# A nanobody against the UPF0102 protein XD89_0222

A tryptophan on a β-strand, with a largely nonpolar helix face beside it, marks this site on XD89_0222, a UPF0102 protein from Chloroflexota. All structures and binding outcomes described here are computer predictions, not measurements.

Target sequence: MAHGYRKTLGDWGEQAASTYLEKLGYEIIARNFHTRHGELDLIAMKDKCLCFIEVKTRSNHAYGLGEEAITAKKLQAMLASIAVYLESLGNEAPIEWQIDAVIVEGYKGDPAPMILHFENIGEDAL

Starting nanobody: QVQLVESGGGLVQVGGSLRLSCVVSGSVDFSLLVGWYRQAPGKRREMVADILKGGYTKYAGSVKGRFTISRDNAKKTSYLQMNNVKPEDTGVYYCRLVSDGIYWGQGTQVTVSS

Numbering runs sequentially along each chain, without an antibody scheme. In the starting model, binder Leu33, Leu52 and Lys58 surround that tryptophan, Trp97, while binder Lys64 and Arg96 form salt bridges with target Glu96 and Glu123, respectively. Each candidate is compared with its parent sequence, the best design so far.

## Y56I+K58I

With Y56I+K58I in CDR2, predicted affinity falls sharply. In the parent, Tyr56 lies against target Leu86 and Ala93, while Lys58 rests on target Trp97 and Gln98 and hydrogen-bonds to the Ile121 backbone. The candidate cannot be placed reliably, perhaps because isoleucine lacks both the reach and the polar tip of the residues it replaces.

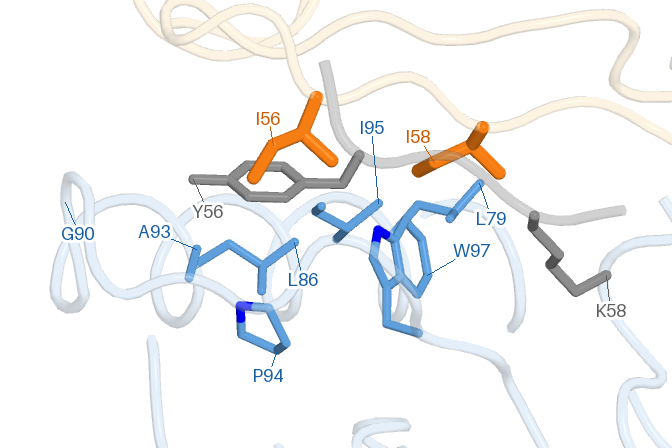
Y56I+K58I near target Leu86, Ala93 and Trp97, with old side chains gray, new ones orange and target residues blue. The close-ups each come from a single predicted structure, whose polar contacts are dashed; some don't hold up in repeat predictions, and the text doesn't count them.

## L52V+T57A

The CDR2 pair L52V+T57A is predicted to bind better and becomes the parent sequence. Leu52 touches target Leu79, Ile82, Ala83 and Trp97, whereas the shorter Val52 meets Leu86 in a shifted pose. Ala57 only grazes target Ile95, giving up the backbone hydrogen bonds that Thr57 makes with Ile95 and Trp97.

In exchange, binder Gly54 bonds to target Glu87, Tyr56 bonds to the target Pro94 backbone, and Leu32 moves from target Leu79 to Ala83. Smaller side chains may let the loop settle more favorably, though neither mutation can be credited alone.

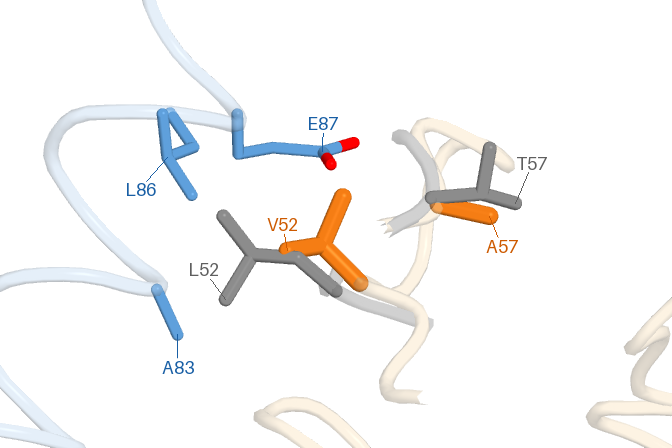
L52V+T57A beside target Ala83, Leu86 and Glu87, with the old binder superimposed on the new pose.

## K53G+G54E

Predicted affinity drops steeply with K53G+G54E. In the parent's CDR2, Lys53 brushes target Glu87 and the Gly54 backbone bonds to it; both replacements merely skim target Asn91. Binder Tyr56 also loses its hold on target Ala93 and Pro94. The new carboxylate may be repelled by Glu87, and moving the glycine may reshape the turn.

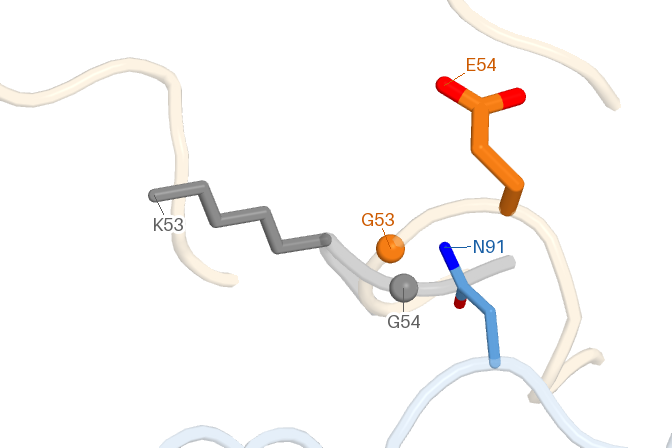
K53G+G54E near target Asn91, with the old binder superimposed on the new pose.

## V52A+Y56R

With V52A+Y56R, predicted affinity rises, and both CDR2 mutations join T57A in the parent sequence. Ala52 keeps the contact with target Leu86. Tyr56 lies against Leu86 and the target loop leading into Trp97; Arg56 instead hydrogen-bonds to the backbone of target Leu86, Gly90, Glu92 and Pro94 while leaning on Leu86, Leu89 and Ile95.

A helix's C-terminal end exposes carbonyl oxygens, which plausibly suit arginine's charged hydrogen-bond donors. The pose also shifts, bringing binder Leu33 to target Ala83 and framework Tyr37 to target Glu123, so the gain may have several sources.

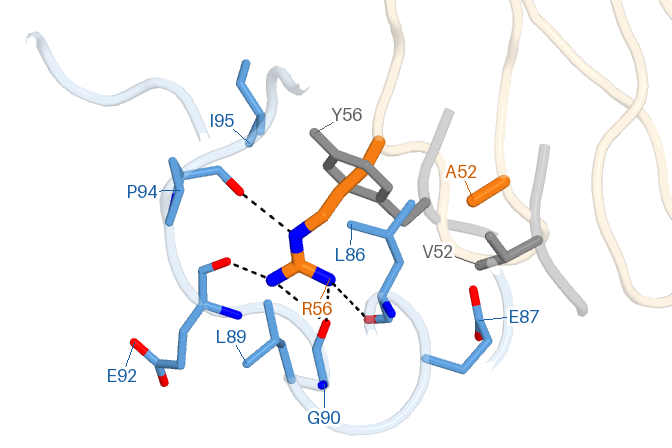
V52A+Y56R with target Leu86, Gly90, Glu92 and Pro94.

## R56Y+I102N

R56Y+I102N is predicted to bind far worse, and no dependable complex emerges. Tyrosine cannot reproduce arginine's fan of hydrogen bonds at the helix end. In CDR3, polar asparagine replaces an isoleucine that covers target Leu75 and Gln76. Either loss could be responsible.

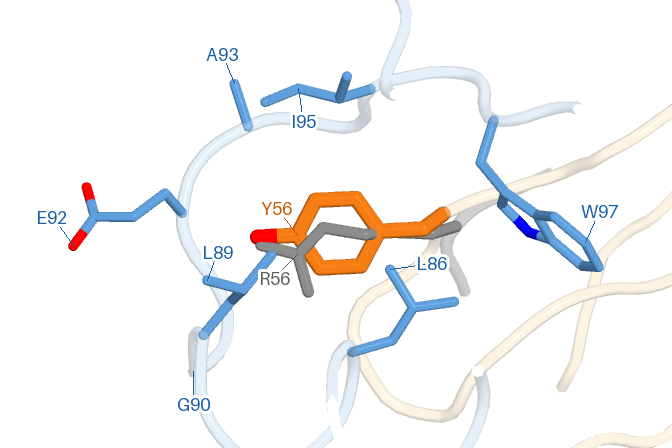
R56Y near target Leu86, Gly90 and Glu92.

## A57I+I102E

A large fall in predicted affinity follows A57I+I102E, leaving the binding geometry uncertain. In this parent, the Ala57 backbone pairs with target Ile95 and Trp97, an arrangement that a bulkier residue might disturb. Glu102 would also put a charge where the binder meets nonpolar target Leu75.

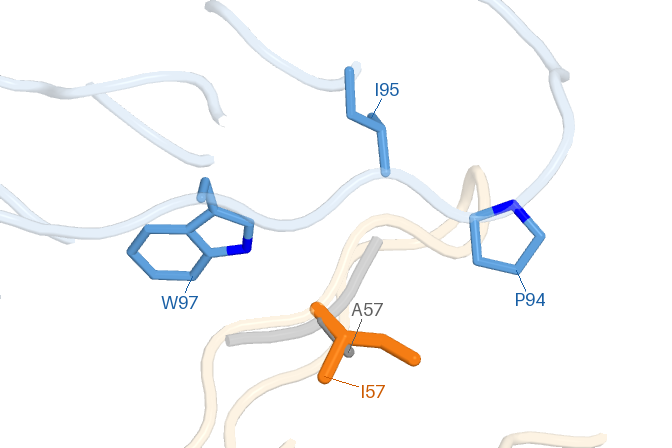
A57I alongside target Pro94, Ile95 and Trp97.

## R56Y+Y59R

The candidate R56Y+Y59R is predicted to bind much worse and has no trustworthy pose. It removes Arg56 from the helix end and alters Tyr59, whose backbone bonds to target Asn120. An arginine farther along CDR2 apparently does not compensate.

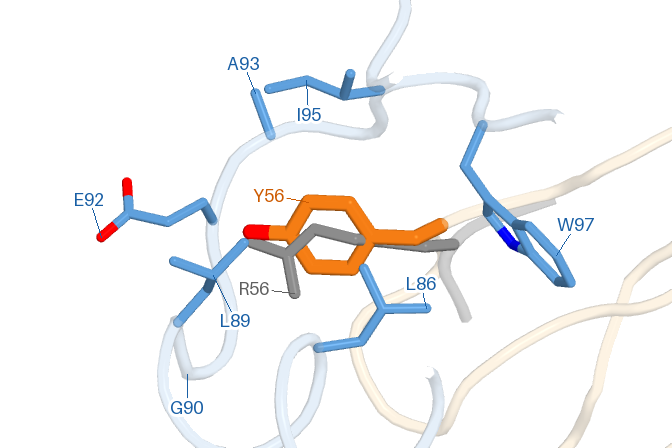
R56Y amid target Leu86, Leu89, Gly90 and Ile95.

## L33I+D50F

For L33I+D50F, predicted binding is far weaker, with no reliable placement. Leu33 in CDR1 fits against target Leu79, Ala83 and Trp97, and Asp50 in CDR2 touches the same tryptophan. A branch nearer the backbone and a large new ring may crowd this shared space.

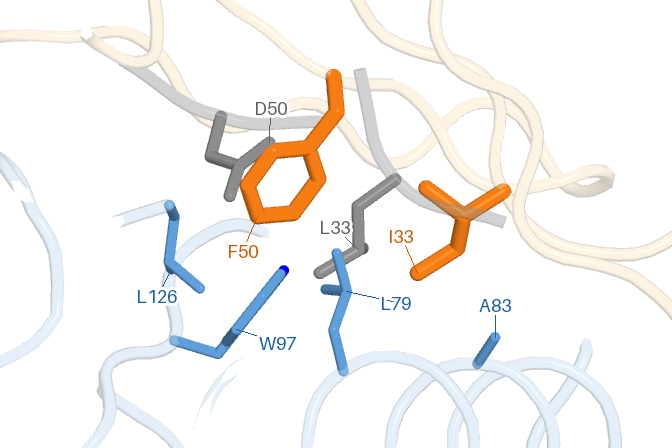
L33I+D50F around target Leu79, Ala83 and Trp97.

## L32M+D50L

L32M+D50L lowers predicted affinity greatly. Met32 in CDR1 retains leucine's contacts with target Ala80 and Ala83. Leu50 keeps target Trp97, adds Leu79 and removes a negative charge near Glu123, all seemingly helpful. However, binder Tyr37 parts from Glu123 and Lys53 loses its backbone bond to target Glu87, losses that may outweigh the added packing.

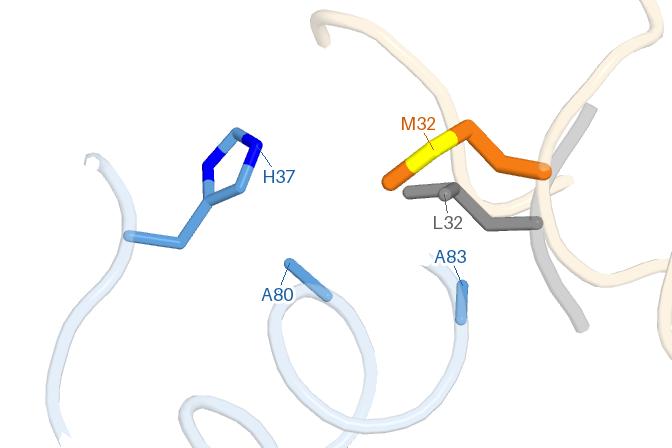
L32M next to target His37, Ala80 and Ala83.

## A52M+K53N

Much weaker binding is predicted for A52M+K53N. Met52 reaches target Ala83 and Trp97 as well as Leu86, but Asn53 scarcely meets target Glu87, which Lys53 both rests on and bonds to. Binder Asp50 leaves Trp97, and Tyr37 leaves target Glu123. The larger residue may gain its contacts at its neighbors' expense.

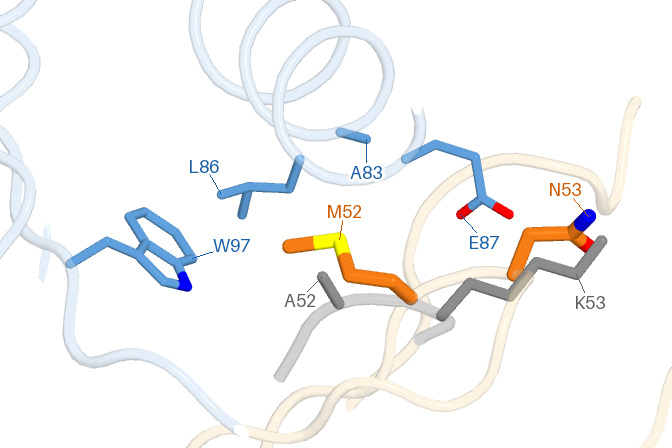
A52M+K53N with target Ala83, Leu86, Glu87 and Trp97.

## R56F+I102L

With R56F+I102L, predicted affinity falls a long way. Phe56 lies against target Leu86, Pro94 and Ile95 and keeps the backbone bond to Trp97, but its ring cannot supply arginine's hydrogen bonds. Leu102 retains target Gln76 and loses Leu75. Binder Lys53 and Gly54 also stop bonding to target Glu87, suggesting a looser grip on the helix end.

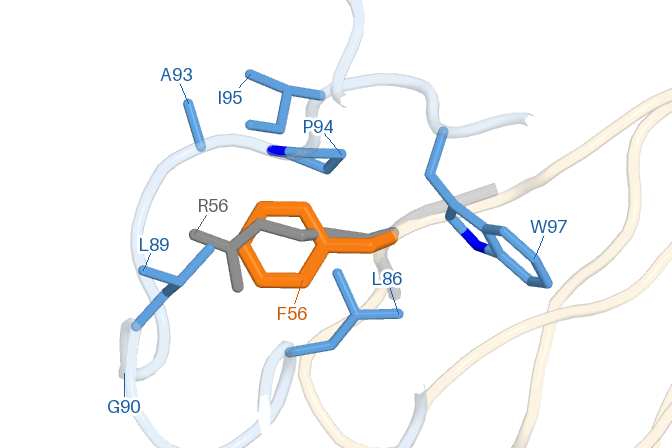
R56F against target Leu86, Pro94, Ile95 and Trp97.

## L32R+G54A

The pair L32R+G54A is predicted to bind far worse, and its orientation is unresolved. Arg32 would bring a long, charged side chain to target Ala80 and Ala83, where leucine offers a nonpolar match. The added methyl of Ala54 could strain the turn that bonds to target Glu87.

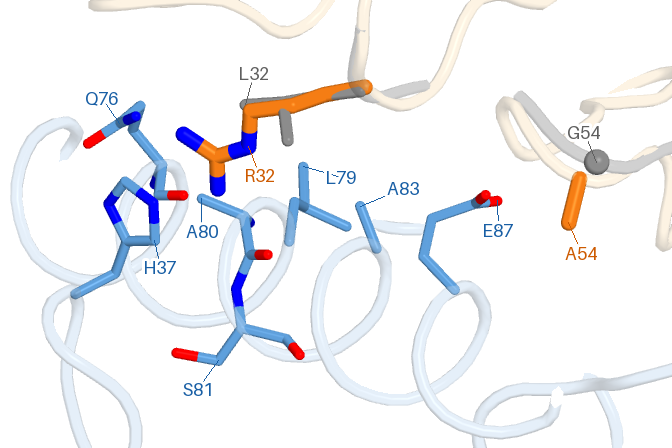
L32R+G54A overlaid on the parent's pose, near target Ala80, Ala83 and Glu87.

## L33T+K58L

Predicted affinity declines sharply for L33T+K58L, with no convincing complex. Threonine is probably too short to replace Leu33 against target Leu79, Ala83 and Trp97. Lys58 stretches along target Trp97, Gln98 and Ile99 and bonds to the Ile121 backbone; leucine offers hydrocarbon but no side-chain donor.

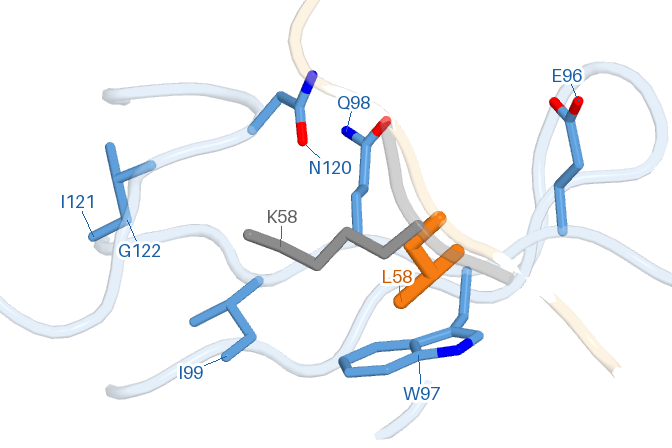
K58L overlaid on the parent's pose, beside target Trp97, Gln98, Ile99 and Ile121.

## D50L+R96Y

D50L+R96Y is expected to bind much worse. Leu50 again adds target Leu79 to the Trp97 contact, while in CDR3 Tyr96 trades arginine's salt bridge with target Glu123 for packing against Leu126. Binder Tyr37 also loses Glu123. New framework contacts with target Ala125 seem a poor substitute for engaging that carboxylate.

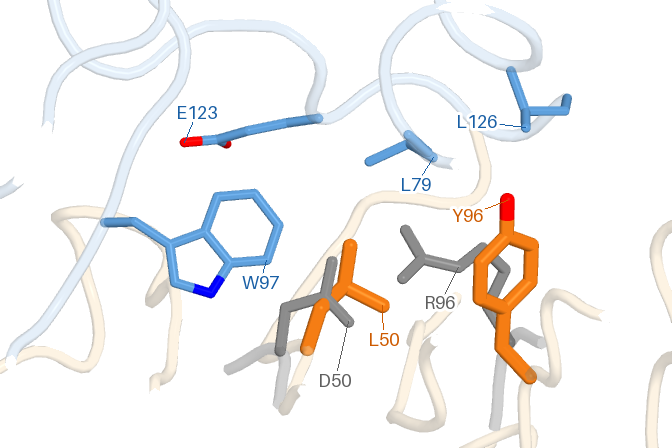
D50L+R96Y with target Leu79, Trp97, Glu123 and Leu126.

## L32K+L33Q

The CDR1 mutations L32K+L33Q bring a steep fall in predicted affinity and leave no credible pose. The parent's leucines together cover target Leu79, Ala80, Ala83 and Trp97. Burying lysine and glutamine there would probably strip them of water without providing polar partners.

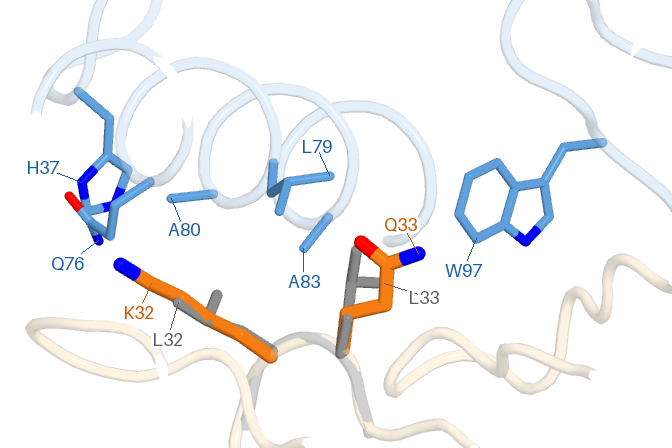
L32K+L33Q overlaid on the parent's pose, facing target Leu79, Ala80, Ala83 and Trp97.

## R96S+D100N

With R96S+D100N in CDR3, the nanobody is predicted to bind far worse and cannot be positioned with confidence. Serine cannot form the salt bridge from Arg96 to target Glu123. Asp100 only brushes target Gln76, so the lost arginine is the likelier cause, though it is not tested alone.

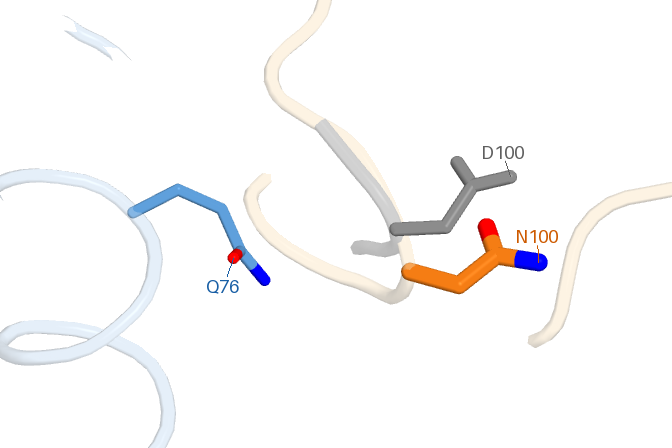
D100N overlaid on the parent's pose, near target Gln76.

## A52L+R56F

A52L+R56F is predicted to bind worse. Leu52 touches target Trp97 instead of Leu86, while Phe56 keeps Leu86 and the backbone bond to Trp97 but lacks arginine's bonds around the helix end. Binder Leu32 and Leu33 both lose target Ala83, suggesting that the disturbance spreads into CDR1.

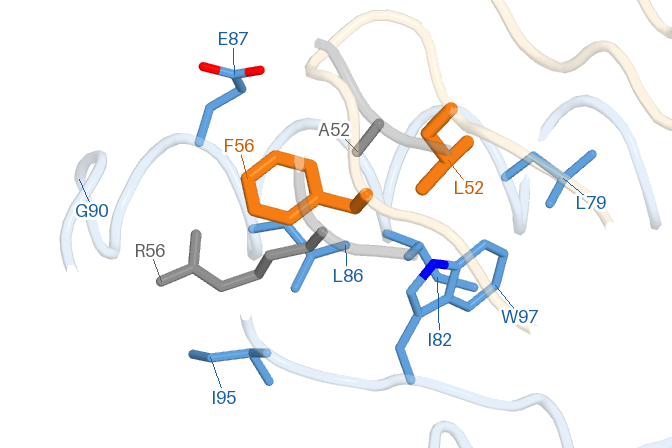
A52L+R56F among target Leu79, Leu86, Gly90 and Trp97.

## What the target asks of a binder

The best design is the V52A+Y56R candidate, which differs from the start by L52A+Y56R+T57A. It is predicted to bind far better than the starting nanobody, with moderate confidence in the modelled interface.

Final sequence: QVQLVESGGGLVQVGGSLRLSCVVSGSVDFSLLVGWYRQAPGKRREMVADIAKGGRAKYAGSVKGRFTISRDNAKKTSYLQMNNVKPEDTGVYYCRLVSDGIYWGQGTQVTVSS

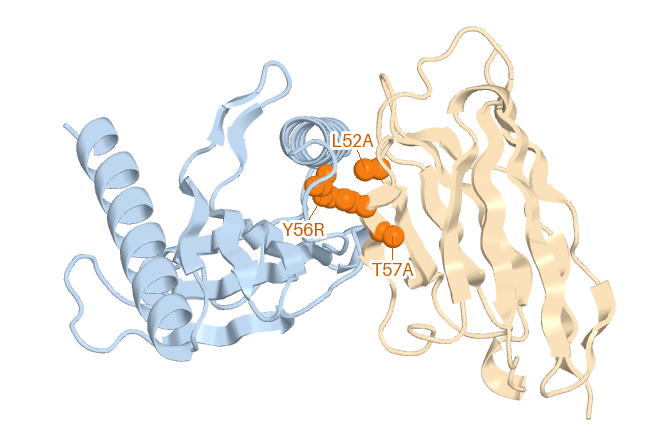
The whole final complex, with the target pale blue, the binder pale orange and side chains changed from the start as orange spheres.

The predictions favor a CDR2 with small side chains at 52 and 57 and an arginine at 56 that reaches the carbonyls at the end of the target helix. They also favor keeping Lys53 and Gly54 at target Glu87, and Lys58 along the target's Trp97 strand. The nonpolar helix face suits the binder's Leu32, Leu33 and Ile102, while target Glu123 is well served by binder Arg96 and Tyr37.

The predictions disfavor candidates that put polar residues on that helix face, an acid at 54, renewed bulk at 52, or an aromatic ring in place of Arg56. Those with a hydrophobic residue at 50 also fare poorly, despite removing an apparent charge conflict. Because all mutations come in pairs, these preferences remain inferences. Together they favor preserving the polar contacts around the site over adding more packing against target Trp97.